The target is a GNAT family acetyltransferase from Rhodospirillales.

Target sequence: MKIIGFRAEHLENLTLQPAQSDMARYMSQSYGTALAQSGNAFTAIKGGRVLGCAGVELIWANRGIAWSLLGKMTGPEMLGIHRRVSEFLNKQSLRRIEMTVDAAHTAGHRWARMLGFQLEGRLQAYTPEGRDCDLYARIKR

Starting nanobody sequence: QVQLVESGGGLVQAGGSLRLSCAASGFTGDPNILAWYRQAPGKEREWVAAIDTISGEIKYADSVKGRFTISRDNAKNTVYLQMNSLKPEDTAVYYCYVFKGRFYWGQGTQVTVSA

Modelled complex:
Amino acid sequence: MKIIGFRAEHLENLTLQPAQSDMARYMSQSYGTALAQSGNAFTAIKGGRVLGCAGVELIWANRGIAWSLLGKMTGPEMLGIHRRVSEFLNKQSLRRIEMTVDAAHTAGHRWARMLGFQLEGRLQAYTPEGRDCDLYARIKR
Amino acid sequence: QVQLVESGGGLVQAGGSLRLSCAASGFTGDPNILAWYRQAPGKEREWVAAIDTISGEIKYADSVKGRFTISRDNAKNTVYLQMNSLKPEDTAVYYCYVFKGRFYWGQGTQVTVSA
Repeated sequence: MKIIGFRAEHLENLTLQPAQSDMARYMSQSYGTALAQSGNAFTAIKGGRVLGCAGVELIWANRGIAWSLLGKMTGPEMLGIHRRVSEFLNKQSLRRIEMTVDAAHTAGHRWARMLGFQLEGRLQAYTPEGRDCDLYARIKR
Repeated sequence: QVQLVESGGGLVQAGGSLRLSCAASGFTGDPNILAWYRQAPGKEREWVAAIDTISGEIKYADSVKGRFTISRDNAKNTVYLQMNSLKPEDTAVYYCYVFKGRFYWGQGTQVTVSA
């Protein structure tokens, strides 16, 4: 797989995994442009297919929020994504990186822990649709 | 659905003041992060000010500390940015930004500071 800088047009070639399908209505060109403007995101491509996009949005000095938008992929492809996301997170100079996982998304919780995130709490009725999420943080001391 | 609408931008002379507003609708409950970002022509977007609604912490970028104040009116679901002692370097499109499960951005409002 090849890693390139994230661009808004990469979202046009990405069919989200079912667990993220409600994000599709928010994945406009303007949303992708806003994410790309951070300069801190990447896209994974294999054989002309976008496997996924990920990045970190700065909230304030030394604090960011990690995000990912994942397409359908094989187990070996997911292992490759995991390795590249781990490398990306390790290179961040931020003291604190946060992320949220939908409370019902079992695979997402496992992956957050494999990436070195630790659970901090439940965010009740958190999404616009009223679903609970769990807050995770990855701390670099 | 979720909408963020910025207003209050315009042209102002250096040393002047502006107050930006961001009306938020379509949320249930309080957002987690409320912030302002800006992007000048040919530059990357930069963070300006943010409120963490859980901790109550407020932070400013070094370039605006002491000049800008972020605030909110919970009853109106509105976020403000009071910008004082404006400089030409503050010229940019200013974006309201909210995080609640995912990121939301407004369309932006232009601020132009003339010498």

All structures and binding outcomes here are computed predictions, and none comes from an experiment.

We begin with I54V+E57R, in the binder's CDR2 (each chain is numbered sequentially). Binder I54 only grazes target L123, while binder E57 rests against target W60. Predicted affinity is much lower than for the starting design, which remains the incumbent. V54 has no stable contact, and R57 hardly reaches W60. Weaker packing on this tryptophan may be responsible, as may the charge reversal, but the edits are not separated.

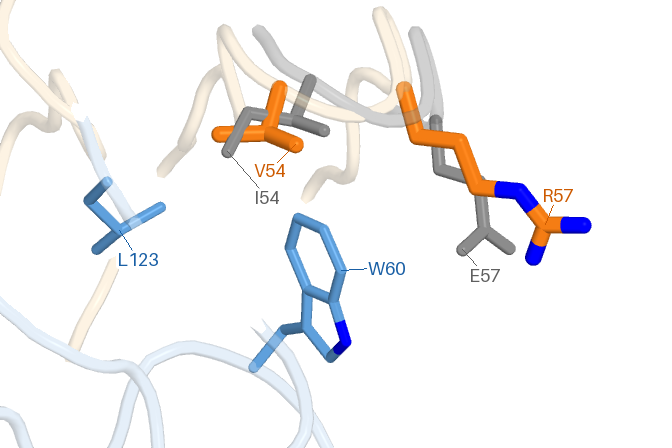
I54V+E57R near target W60 and L123, with old side chains in gray, new ones in orange and target residues in blue. Throughout, dashed lines are the polar contacts of just the one model drawn; some don't hold up in repeat predictions, and the text doesn't count them.

Mutant D52M replaces a CDR2 aspartate that lies against target W60 and forms a salt bridge with target R63. The calculation strongly disfavors it. No reliable pose emerges, so new contacts cannot be assigned. Methionine has no charge to pair with arginine, which suggests that the salt bridge is an important anchor.

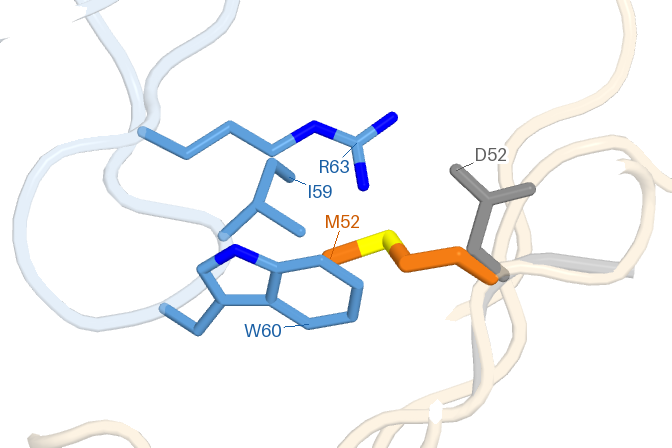
D52M, laid onto the incumbent's pose, with target I59, W60 and R63.

In CDR3, Y97W+G101I changes a tyrosine that touches target I59 and a glycine whose backbone hydrogen-bonds to target Y126. The pair is predicted to impair binding. W97 contacts target I65 instead, while I101 keeps the backbone bond and leans on target Y126 and T127. Elsewhere, binder Q39 loses its hydrogen bond and packing with target Q37, so the added bulk may shift how the nanobody sits.

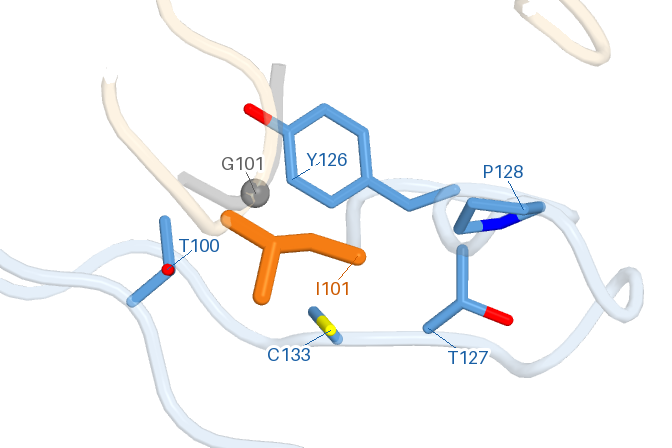
G101I among target T100, Y126, T127, P128 and C133.

Next comes I33Y+L34M in CDR1, where I33 sits against target I59 and L34 has no lasting target contact. Predicted affinity is lower. Y33 touches target I59, R63 and I65 and hydrogen-bonds to R63 and E98, while M34 stays out of the interface. However, binder W47 loses its contact with I59. A larger residue can plausibly win contacts for itself at the expense of existing ones.

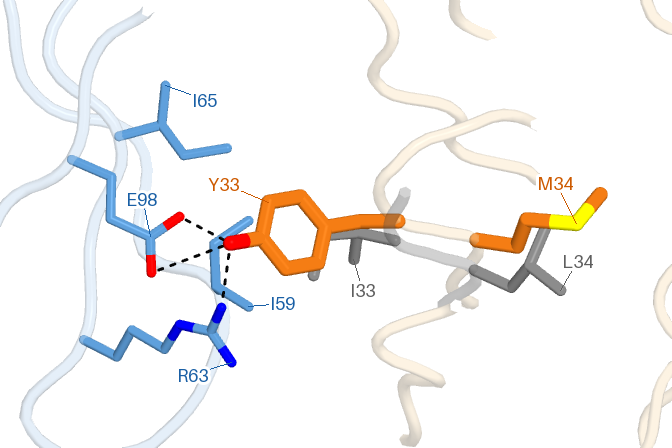
I33Y+L34M with target I59, R63, I65 and E98.

I33L exchanges that same isoleucine on target I59 for its isomer. The calculation disfavors the swap. L33 still touches I59, but binder W105 no longer lies against target E57. Because size and hydrophobicity hardly change, the position of the side-chain branch probably matters here.

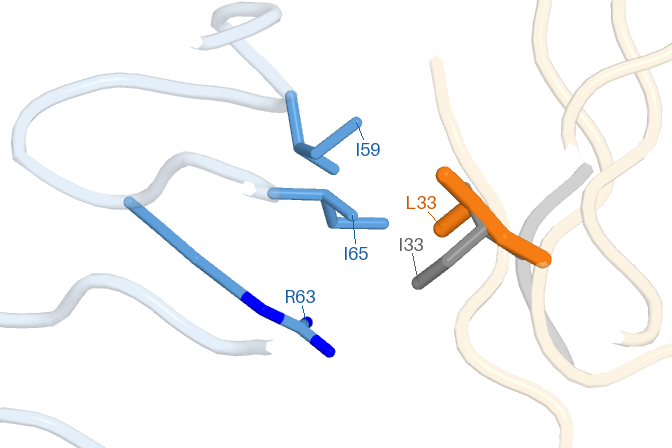
I33L beside target I59, R63 and I65.

Mutant A50F+F99K alters a CDR2 alanine next to target W60 and a CDR3 phenylalanine resting on target I65 and T100. It is predicted to impair binding severely. The model finds no dependable pose. A ring at position 50 could crowd W60, and lysine at 99 could bury an unpaired charge, but neither edit can be singled out.

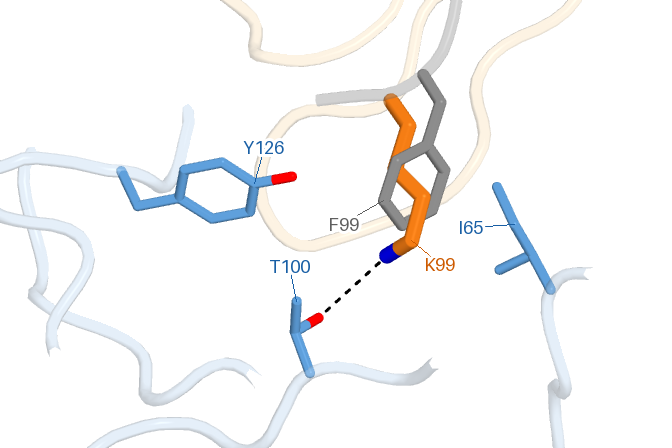
F99K with target I65, T100 and Y126.

N32G removes a CDR1 side chain that leans on target Y126. Predicted affinity is higher, and this mutant becomes the incumbent. G32 only brushes Y126, but binder I54 now settles against target L123. Glycine's small size or backbone freedom may let the neighboring loops fit more closely. A contact, then, is not always worth keeping.

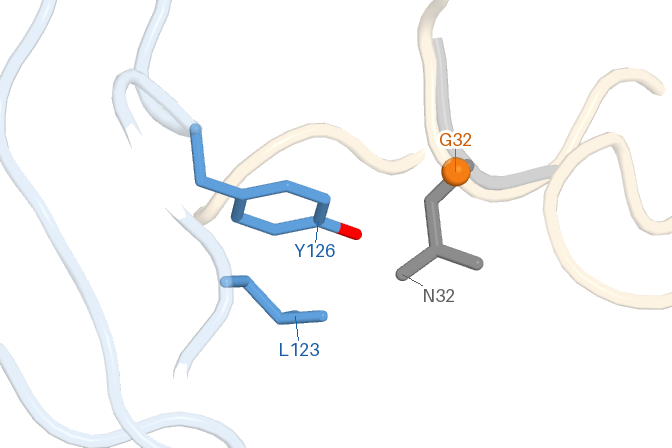
N32G near target L123 and Y126.

With N32G carried forward, consider G101L+Y104F in CDR3. G101 lightly touches target T100 and Y126, and Y104 contacts target Y26 and P128. The combination is heavily disfavored by the calculation. L101 reaches target T127 and C133, F104 keeps the tyrosine's partners, and binder T28 gains hydrogen bonds to the target backbone at P128 and G130. These contacts do not explain the outcome.

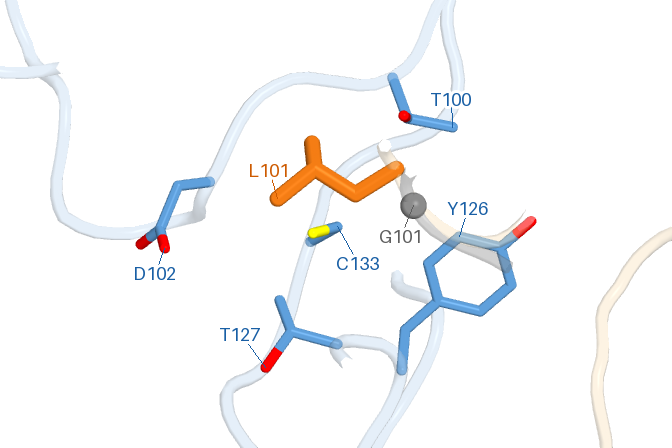
G101L among target T100, D102, Y126, T127 and C133.

T28E+F99Y changes a CDR1 threonine that skims target A125, T127 and P128, along with the phenylalanine on target I65 and T100. The pair is predicted to improve binding, and both edits join N32G in the incumbent. E28 makes only glancing contacts. Y99 preserves the ring's packing, adds target Y126 and hydrogen-bonds to T100. Binder F103 also gains a backbone hydrogen bond to target Y31, while binder R102 leaves target Y26. The new hydroxyl is an appealing explanation, though its effect is not isolated.

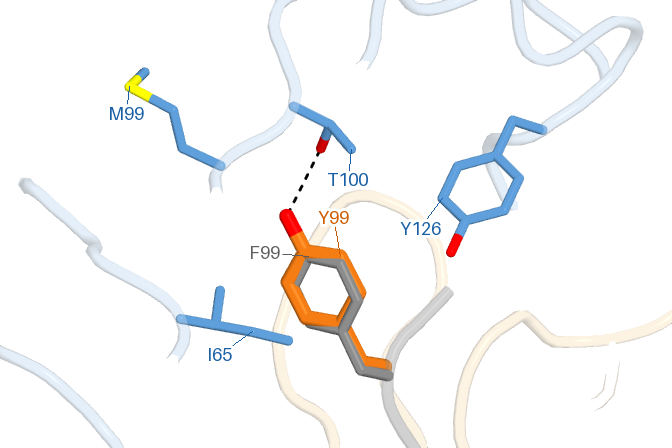
F99Y with target I65, M99, T100 and Y126.

In I54F+F103Y, the old isoleucine touches target L123. The old CDR3 phenylalanine lies against target E57, I65 and W67, with its backbone bonded to target Y31. Predicted affinity is far lower. F54 trades L123 for target Y126, while Y103 retains its predecessor's contacts and adds a hydrogen bond to the I65 backbone. Losing L123 or burying a hydroxyl could each carry a cost.

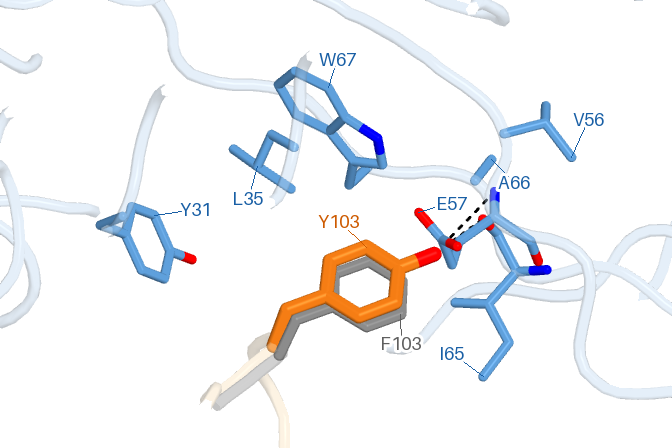
F103Y surrounded by target Y31, L35, E57, I65 and W67.

I33Y now appears alone, again replacing the isoleucine that contacts target I59. The calculation disfavors it relative to the incumbent. Y33 keeps I59 but lacks the hydrogen bonds it made earlier. Taken with the leucine mutant, this suggests that the site suits the particular shape of isoleucine.

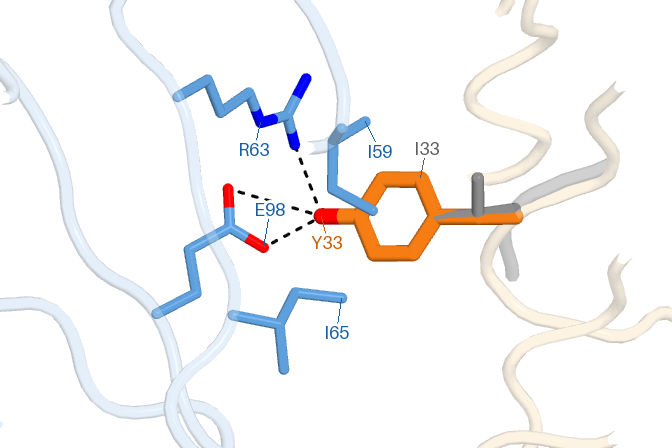
I33Y near target I59, R63, I65 and E98.

I54V+K59R makes conservative edits to CDR2 residues that rest on target L123 and W60, respectively. Predicted affinity is essentially unchanged, and the incumbent stays. Both new residues keep those partners, although binder K100 loses a hydrogen bond to the backbone of target Y126. Valine seems tolerable here, which casts suspicion on E57R in the first mutant, although the backgrounds differ.

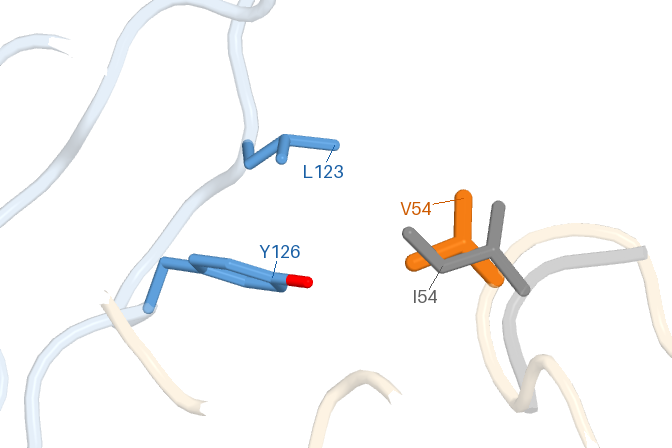
I54V beside target L123 and Y126.

F103Y by itself adds a hydroxyl to the ring lying against target E57, I65 and W67. This edit is predicted to impair binding. Y103 keeps that packing, reaches target L35 and hydrogen-bonds to the target backbone at E57 and I65, but its own backbone bond to target Y31 is gone. The new bonds may not repay the cost of stripping water from the hydroxyl. The larger predicted loss with I54F+F103Y suggests that F54 adds a penalty too.

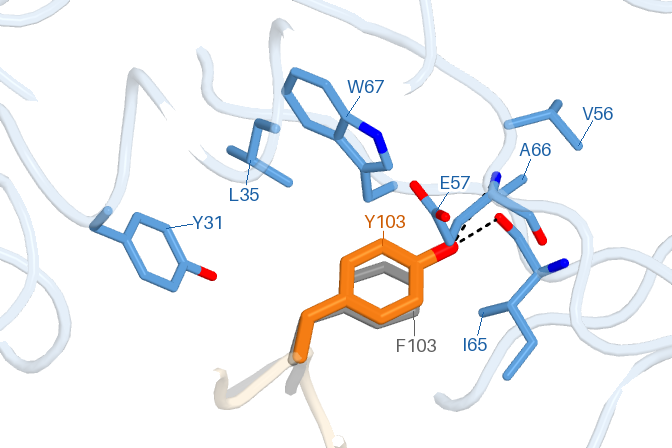
F103Y with target Y31, L35, E57, I65 and W67.

Mutant G101N+R102F changes adjacent CDR3 residues: the glycine grazing target T100 and Y126, and an arginine against target M23. The calculation favors it, and both edits enter the incumbent. N101 hydrogen-bonds to T100 and touches target T127 and C133, while F102 nestles among target Q20, M23 and L69.

The surroundings adjust as well. Binder E28 gains a backbone bond with target P128 and contact with G130, and binder K100 moves its hydrogen bond from the backbone of target Y126 to that of A125. Binder Y37 loses its bond to target L58, and binder Y99 its packing on T100. Phenylalanine plausibly suits the greasy M23 and L69, and asparagine offers a polar group that isoleucine and leucine lack at 101, but the credit cannot be divided.

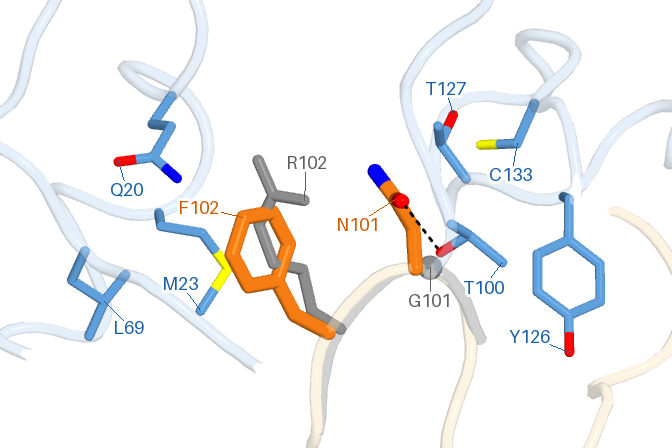
G101N+R102F among target Q20, M23, L69, T100, T127 and C133.

E28G+I33V trims CDR1. E28 has its backbone bond with target P128 and lies along E129 and G130, while I33 by now only brushes target I59, R63, I65 and Y126. Predicted affinity is lower, so neither edit is kept. V33 contacts I59, but G28 scarcely reaches P128. Binder Q1, F27 and Y99 lose their packing on target Y26, P128 and Y126, respectively, although binder Y37, Y99 and K100 gain hydrogen bonds to the target backbone. Glycine may loosen CDR1, or valine may fit less well than isoleucine.

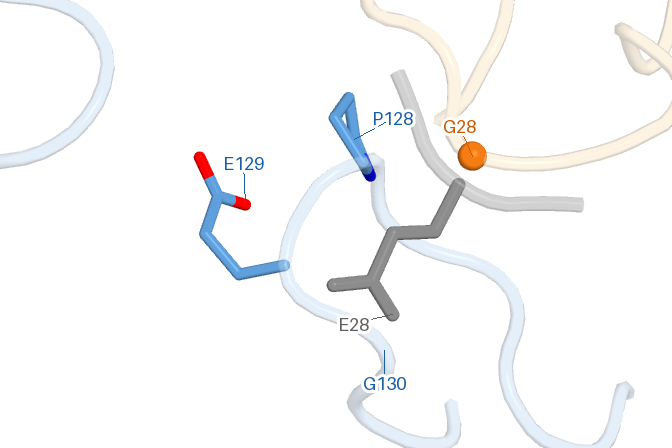
E28G next to target P128, E129 and G130.

The best design overall is therefore T28E+N32G+F99Y+G101N+R102F. Its predicted affinity is much higher than that of the starting nanobody, and its interface is modelled with confidence.

Final sequence: QVQLVESGGGLVQAGGSLRLSCAASGFEGDPGILAWYRQAPGKEREWVAAIDTISGEIKYADSVKGRFTISRDNAKNTVYLQMNSLKPEDTAVYYCYVYKNFFYWGQGTQVTVSA

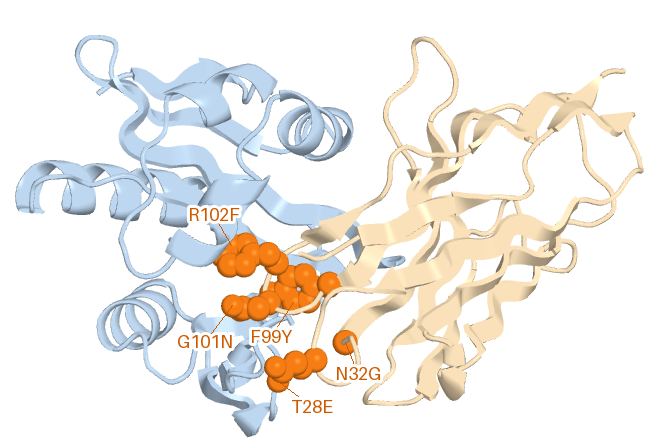
The whole final complex, with the target in pale blue, the binder in pale orange and side chains that differ from the start as orange spheres.

What does this target want from a binder? Around target I59, W60 and R63, the predictions favor keeping the original residues, most clearly the acidic binder D52 opposite R63. Binder W47, A50, E57 and K59 surround W60, and isoleucine is the preferred residue among those tried at binder position 33. Nearby, they favor glycine at 32 and a compact aliphatic residue at 54, facing target L123. Framework residues Q39, R45 and W105 hold the target helix from Y31 to S38, although no edit tests them.

In CDR3, the predictions favor aromatic rings with selectively placed polar groups: Y99 and N101 to hydrogen-bond with target T100, F102 against target M23 and L69, and an unhydroxylated F103 against target I65. Binder E28, K100 and Y104 help grip the target loop around P128. The preferences at 28, 99, 101 and 102 rest on paired edits.

The calculation disfavors methionine at 52, leucine or tyrosine at 33, and tyrosine at 103. With less certainty about the individual edits, it also disfavors bulky rings at 50, 54 and 97, positive charge at 57 or 99, large aliphatic residues at 101, and glycine at 28. Several disfavored mutants gain contacts, so judge each edit by its predicted effect on the whole interface.